The binder covers a surface of HypA, a hydrogenase maturation factor from Bacillota, that runs from an exposed strand edge, across the neighbouring N-terminal helix, to a patch rich in methionine and phenylalanine. It is a 77-residue minibinder whose first strand pairs with the target's strand edge while its two helices lie over the hydrophobic patch.

Target sequence: MHELSLMQGVVNLLRKSASENNVKRITKVLLVVGEMTMAVPDALQFAFESFKEEELFRDAVLEIRMEPVRGECRDCHRSFDIKDFVFLCPFCSGPNVKVASGRDLYIDYYEGD

Starting binder sequence: KRVYFTFRIFVGRKNKFLVKRQIKRRWRRAIRENSGDDGTTEELLELLEENIDEIFKEWEKDDGEVEIEIEAEEDDD

Predicted starting complex, target first:
Amino acid sequence: MHELSLMQGVVNLLRKSASENNVKRITKVLLVVGEMTMAVPDALQFAFESFKEEELFRDAVLEIRMEPVRGECRDCHRSFDIKDFVFLCPFCSGPNVKVASGRDLYIDYYEGD
Amino acid sequence: KRVYFTFRIFVGRKNKFLVKRQIKRRWRRAIRENSGDDGTTEELLELLEENIDEIFKEWEKDDGEVEIEIEAEEDDD
């Protein structure tokens, strides 16, 4: 369910870019998925299949790369993996943590004709 | 041809709410399974729940900024 909503956003961006670059058929999409989205790769793949009735995507292969959640402490400025979504600095034990990566979902590139 | 670019897909408010709920559920389950602990466990849970609210507020604030890099690689086949 969340994956379909996220995939709609991906597909909207792909449509716009393909039009701007005169790409009429997409053959590959590399999607980077932050683990904080909690999106399940198999569910993203399933959601993508629903868009393949459209000519632009009919032959497209979706490749997914998961990106771990990393934090940065605002007090000591150290970086670390955020495990199990525990947003605490493992060095200072404090809560003053910023999420540095693994929060977003983005397209790395696509291929097409 | 291959089109290289970074497009950030905004995770909508509904999806962010669901993610936050899921994280809180995981924490509450972990605390319950350690219910023999003293009040320190409850204090940790309260700290984590307040902290995640701030983190998600920052996420909402950052959604107004988009940097798009578009690099086209063309083959002359």
């Amino acid at each position: 369910m969340h994956e379909l909503s996220l995939m709609q956003g991906v597909v909207n961006l792909l449509r716009k870019s393909a039009s701007e670059n005169n790409v009429k058929r997409i053959t590959k999409v590399l999607l980077v998925v932050g683990e904080m989205t909690m999106a399940v790769p198999d569910a993203l793949q399933f959601a993508f299949e629903s868009f393949k009735e459209e000519e632009l995507f009919r032959d497209a292969v979706l490749e997914i790369r998961m990106e771990p959640v990393r934090g940065e402490c605002r007090d000591c400025h150290r970086s670390f993996d955020i495990k199990d979504f525990v947003f605490l600095c493992p060095f200072c034990s404090g809560p003053n943590v910023k999420v540095a990566s693994g929060r977003d979902l983005y397209i790395d590139y696509y291929e097409g004709d | 041809k291959r089109v290289y670019f970074t497009f950030r897909i905004f995770v909508g408010r509904k999806n962010k709410f669901l993610v936050k709920r899921q994280i809180k559920r995981r924490w509450r389950r972990a605390i319950r399974e350690n219910s023999g602990d003293d009040g320190t466990t409850e204090e940790l849970l309260e700290l984590l729940e307040e902290n995640i609210d701030e983190i998600f507020k920052e996420w909402e604030k950052d959604d107004g900024e988009v940097e798009i890099e578009i690099e086209a690689e063309e083959d002359d086949d």

All structures here are computed, and each outcome reflects a prediction about the interface, not a measured affinity. Mutations are always in the binder, and each variant is built on and compared with the best design so far.

## Variant 1: I9Y

I9Y is predicted to be damaging. In the loop after the binder's first strand, I9 nestles among target V10, L13, L105, Y106 and I107 and makes a backbone hydrogen bond with L105. The variant cannot be placed reliably on the target, possibly because tyrosine is too bulky and polar for this site. I9 stays.

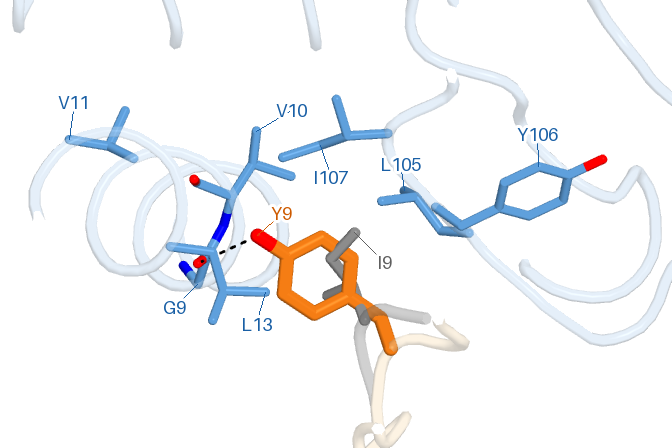
I9Y, with the old side chain in gray, the new one in orange and target residues, including V10, L13, L105 and I107, in blue. Here and below, any dashes link polar atoms that lie close in one sampled model; the text goes by what most predictions agree on, which may be fewer bonds.

## Variant 2: F5W

The first-strand mutation F5W is predicted to be harmful and is dropped. F5 rests against target S17, I107 and Y110 while its backbone pairs with D108. With tryptophan, no dependable binding arrangement emerges, which suggests that the larger ring exceeds the space between the target's helix and strand.

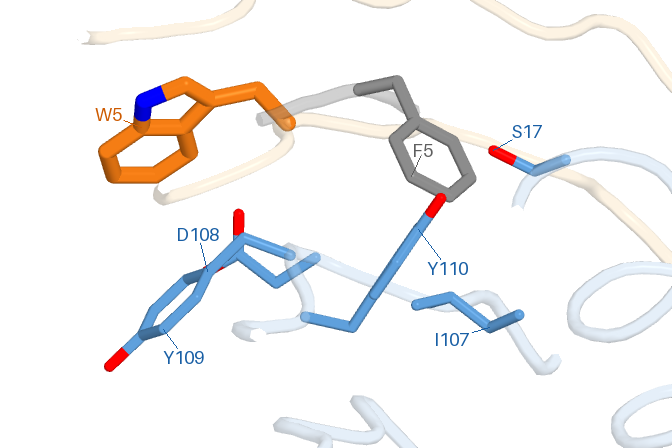
F5W beside target S17, I107, D108 and Y110.

## Variant 3: F5V, F56L, D62E

Together, F5V, F56L and D62E are predicted to be damaging. Besides shrinking F5, they alter two contacts from the binder's second helix: F56 against target M36, and the salt bridge from D62 to target R103. The new complex is too uncertain to interpret. Lost hydrophobic bulk is a plausible cause, but no single mutation can be blamed, and none is kept.

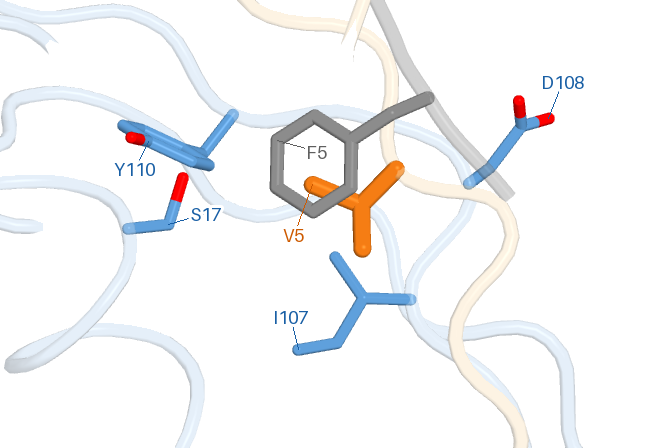
F5V with target S17, I107, D108 and Y110.

## Variant 4: F5L, F7V, N15Y

The combination of F5L, F7V and N15Y is predicted to be tolerated. Binder L5 loses target S17 but retains I107, Y110 and the backbone bond to D108. Binder V7 still meets target L13, and Y15, in the first helix, touches target H2 and S5 while hydrogen bonding only to S5. The main hydrophobic contacts of the mutated positions survive, which may explain the even result. The starting design remains the best so far.

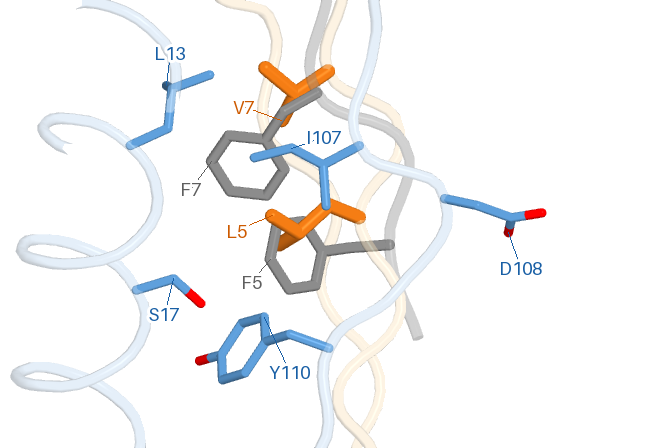
F5L and F7V near target L13, S17, I107 and Y110.

## Variant 5: W59L

On its own, W59L is predicted to be harmful. W59, in the second helix, lies against target M36 and R103, and a broad indole ring suits both methionine and the flat end of arginine. Leucine probably cannot span the two, though the variant gives no trustworthy structure in which to check. W59 is retained.

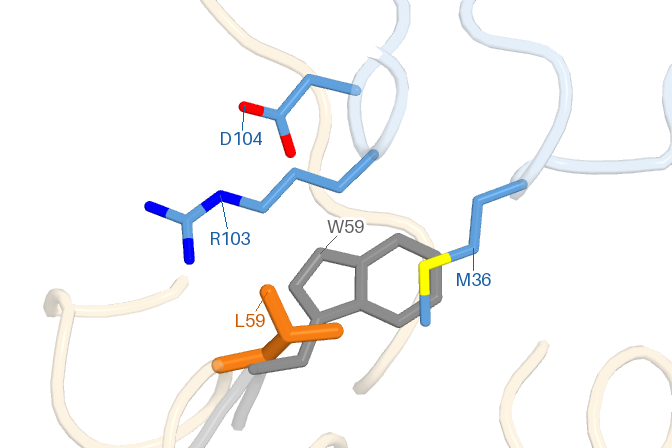
W59L next to target M36, R103 and D104.

## Variant 6: N15E

N15E is predicted to be advantageous. Like asparagine, glutamate hydrogen bonds to target H2 and S5, and it now also lies snugly against S5. Its longer reach may help, as may a negative charge near the start of a target helix. Although binder N51 loses a hydrogen bond to the backbone of target F87, this becomes the best design so far.

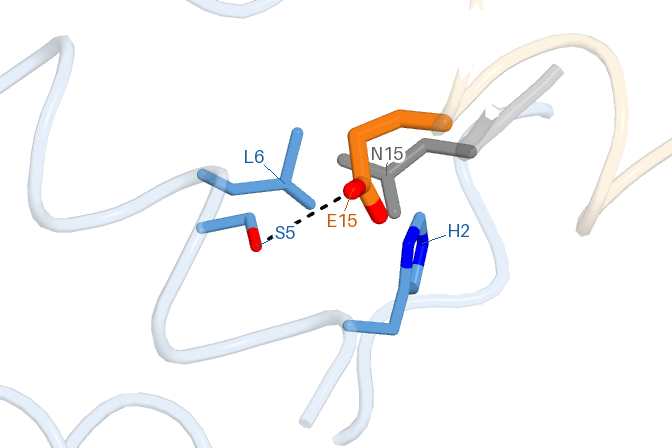
N15E with target H2, S5 and L6.

## Variant 7: K1R, V3L

At the start of the first strand, K1R and V3L are predicted to be harmless. The backbone bonds to target G112 and Y110 persist, and binder L3 touches target N21 and Y110 just as valine does. Pairing through the backbone seems to leave room for conservative side-chain swaps. With no gain, neither is carried forward.

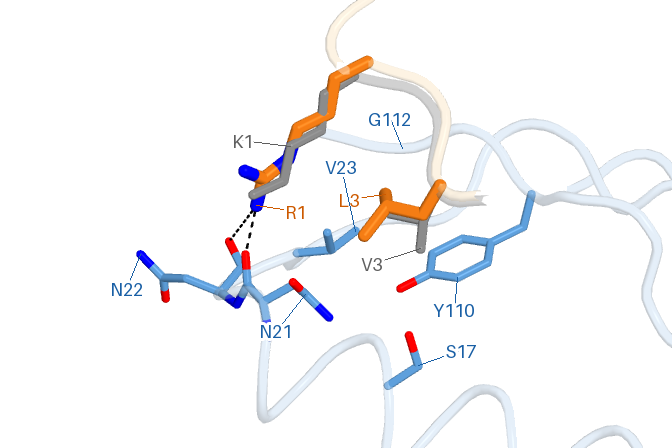
K1R and V3L alongside target N21, V23, Y110 and G112.

## Variant 8: I23V

I23V, in the first helix, is predicted to be damaging. Isoleucine reaches both target M38 and F85, whereas valine, one carbon smaller, reaches only F85. Binder V11 also loses target L6, and binder E15 fits less closely against target S5. The full length of isoleucine appears useful for filling this patch, so I23 stays.

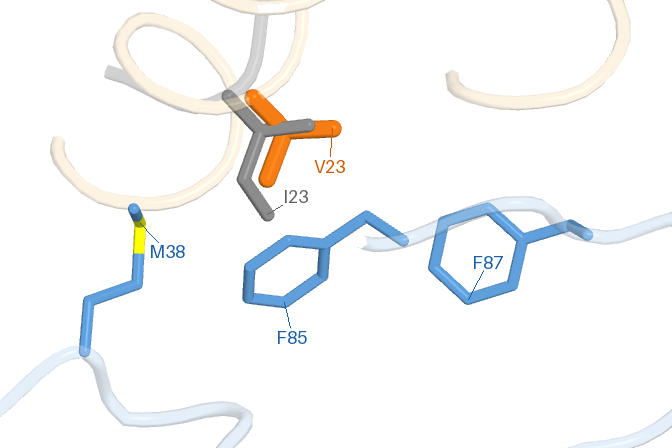
I23V among target M38, F85 and F87.

## Variant 9: R2K, R8H, I9Y

R2K, R8H and I9Y are predicted to be harmful as a set. The salt bridges from binder R2 to target E111 and from binder R8 to target D104 both disappear. Y9 leaves the hydrophobic site for target D104, and binder F10 moves against target G9, V10 and L13 instead. This rearrangement fits the idea from variant 1 that tyrosine is poorly accommodated, although the lost salt bridges may also count. All three are dropped.

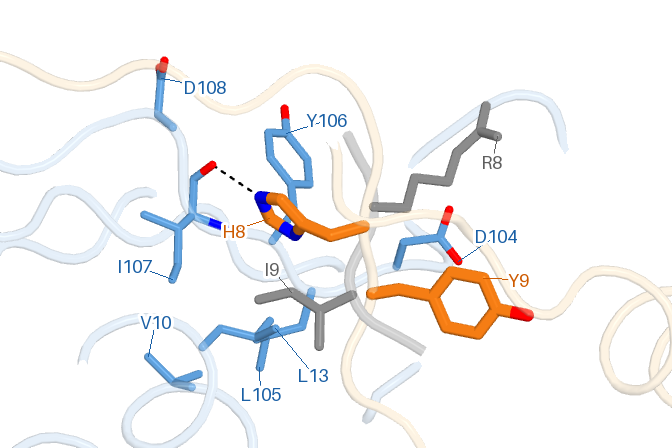
I9Y and R8H with target V10, L13, D104, L105 and I107.

## Variant 10: V19F, N51D, E58L

Combining V19F, N51D and E58L is predicted to be severely damaging, and the set is discarded. Beforehand, binder V19 sits against target T37 and M38, binder N51 meets target F87 and P95, and binder E58 pairs with target R74. Afterwards, the binder's position is unresolved. Crowding by phenylalanine is one possibility, but it cannot be separated from the two charge changes.

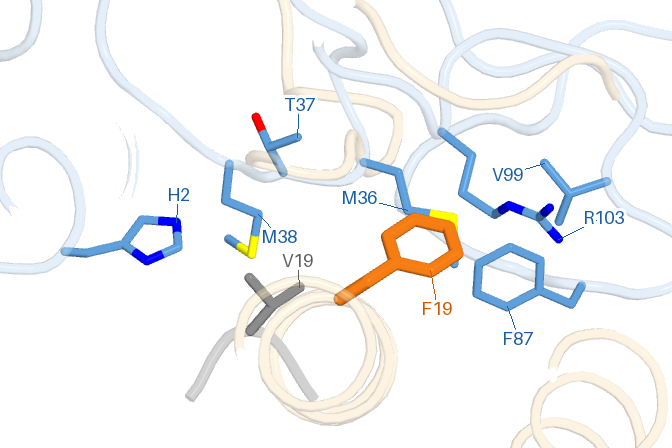
V19F, with the variant overlaid on the earlier design's pose, near target M36, T37 and M38.

## Variant 11: F5I

F5I is predicted to be tolerated. Isoleucine keeps target I107, Y110 and the backbone bond to D108, and trades S17 for L13. Taken with the earlier variants, this suggests that position 5 needs a hydrophobic side chain of suitable size more than an aromatic ring. The best design so far keeps F5.

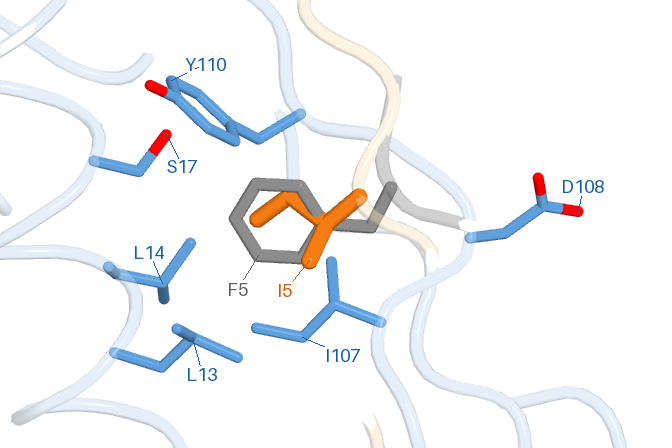
F5I among target L13, S17, I107 and Y110.

## Variant 12: R26Q, E58K

The pair R26Q and E58K is predicted to be very harmful. R26 leans on target M38 from the first helix, and E58 forms its salt bridge with target R74 from the second. Glutamine shortens the first side chain, and lysine could bring like charges together at the second. With no credible model of the new complex, either explanation remains open. Neither mutation is kept.

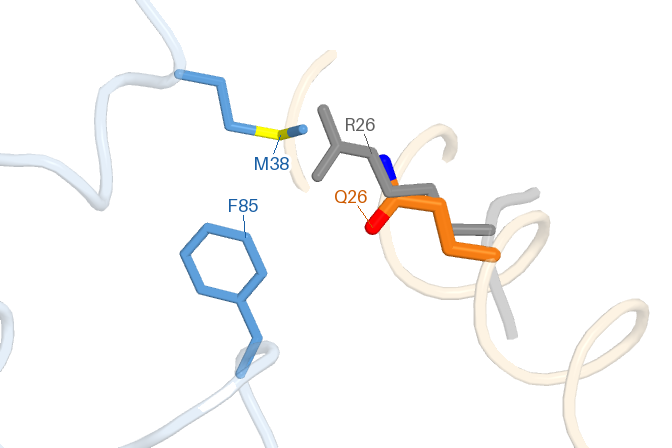
R26Q beside target M38 and F85.

## Variant 13: F7L, W27M

F7L with W27M is predicted to be strongly advantageous. Binder L7 only grazes target L13, which phenylalanine contacts more fully. In the first helix, M27 gives up tryptophan's hydrogen bond to the backbone of target D84 but touches V86 as well as F85. Along the same helix, I23 gains target M36, R26 forms a salt bridge with target E35, and A30 reaches target D84.

Flexible methionine may let this helix settle more closely, though the two mutations are not tested apart. Both enter the best design so far.

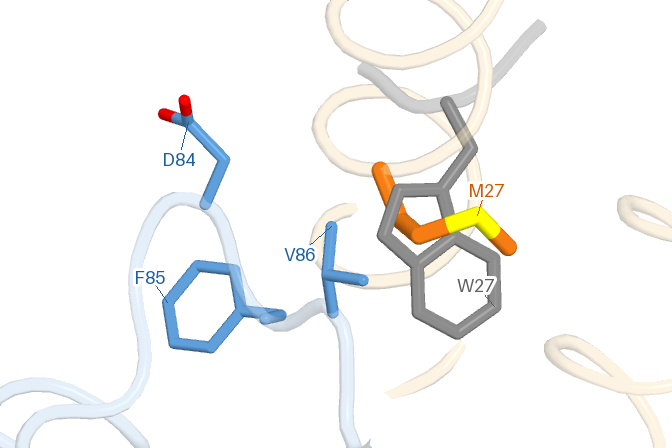
W27M, with the old binder overlaid on the new pose, against target D84, F85 and V86.

## Variant 14: R26I, L48W, F56E

R26I, L48W and F56E together are predicted to be highly damaging, and none is adopted. The variant has no well-defined placement, so only the old contacts offer clues. Isoleucine cannot keep the salt bridge to target E35, tryptophan adds bulk where binder L48 meets target V86 and L88, and glutamate puts a charge where binder F56 covers target M36. Any of these could contribute.

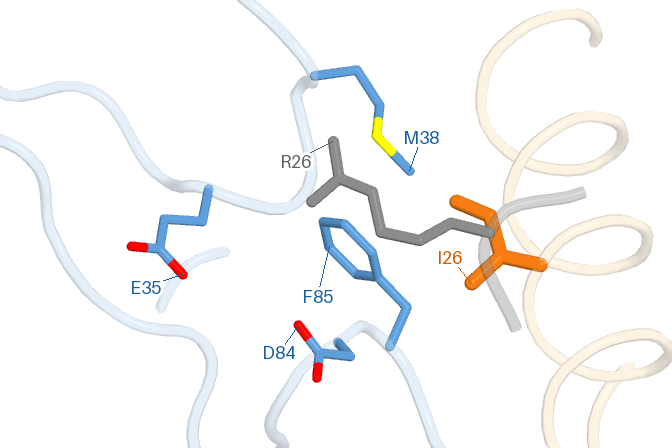
R26I near target E35, M38, D84 and F85.

## Variant 15: Y4R, W59E

Pairing Y4R with W59E is predicted to be harmful. Binder R4 gains firmer contact with target Y109 and a salt bridge to E111. However, binder E59 holds neither target M36 nor R103, and binder D62 loses its salt bridge to R103. Given variant 5, removal of the tryptophan is the likelier cause. The pair is set aside.

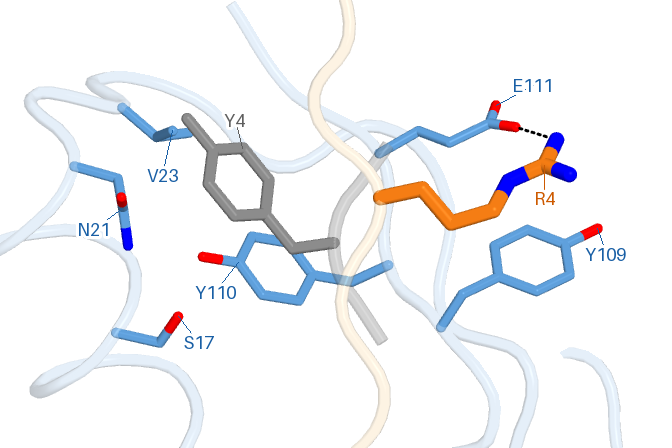
Y4R with target Y109, Y110 and E111.

## Variant 16: I23L, I52P

I23L plus I52P is predicted to be severely harmful. I23 fits among target M36, M38 and F85, and I52 rests on target F87. No reliable complex is obtained after the change. Proline may disrupt the second helix because it cannot donate a backbone hydrogen bond, and leucine's different branching may add to the cost. Both isoleucines stay.

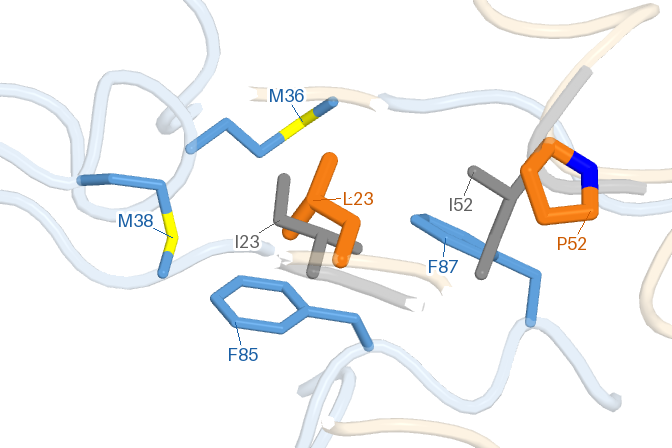
I23L and I52P by target M36, M38, F85 and F87.

## Variant 17: Y4R, N51K, E58Q

Y4R, N51K and E58Q are jointly predicted to be helpful. Where tyrosine only brushes the target strand, R4 forms a salt bridge with target D108 and lies along Y109. Binder K51 hydrogen bonds to the backbone of target P95 and V97, replacing asparagine's bond to F87. Q58 gives up the salt bridge to target R74, so that pairing appears dispensable here. The new polar contacts plausibly explain the gain, though their shares are unknown. All three mutations are kept.

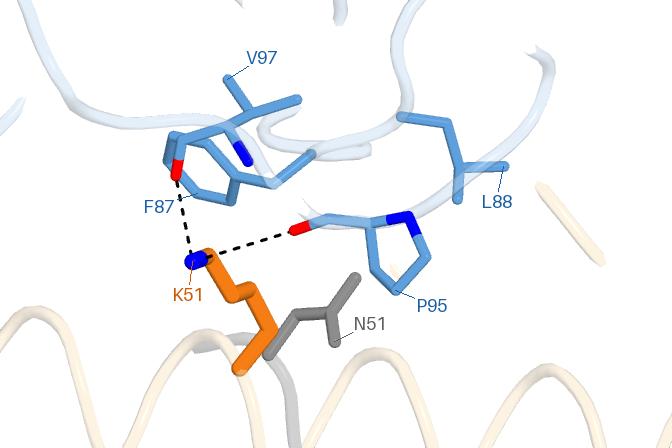
N51K with target F87, L88, P95 and V97.

## The resulting design

The best design overall is variant 17, which carries Y4R, F7L, N15E, W27M, N51K and E58Q. Its interface is modelled with confidence and is predicted to be far better than that of the starting design.

Final binder sequence: KRVRFTLRIFVGRKEKFLVKRQIKRRMRRAIRENSGDDGTTEELLELLEEKIDEIFKQWEKDDGEVEIEIEAEEDDD

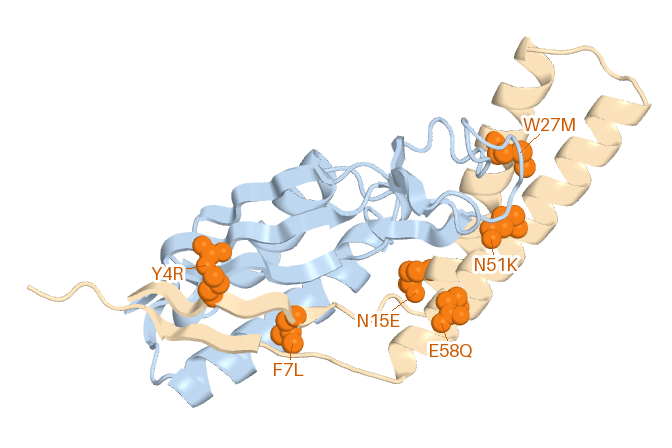
The whole final complex, with the target in pale blue, the binder in pale orange and the side chains that differ from the start as orange spheres.

## What this target wants from a binder

The predictions favor a strand that pairs with the backbone of target L105, D108, Y110 and G112, supported by hydrophobic side chains of the proper size. Binder position 9 prefers isoleucine to tyrosine. Position 5 accepts phenylalanine, isoleucine or, in combination, leucine, while tryptophan is disfavored.

Over target M36, M38, F85, V86 and F87, they favor close hydrophobic cover from both helices. Single mutations support isoleucine at binder position 23 and tryptophan at 59. Methionine at 27, introduced with leucine at 7, accompanies the largest predicted gain. Binder R26, L48, I52 and F56 also contact this region and look worth keeping, though that evidence comes only from combined mutations.

Around these hydrophobic contacts, the predictions favor glutamate at binder position 15, facing target H2 and S5. With less certainty, they favor arginine at 4 near target D108 and lysine at 51 near exposed target backbone. They argue against enlarging positions 5 and 9, against shrinking 23 and 59 and, more tentatively, against placing a charge at 56 or a proline within the second helix.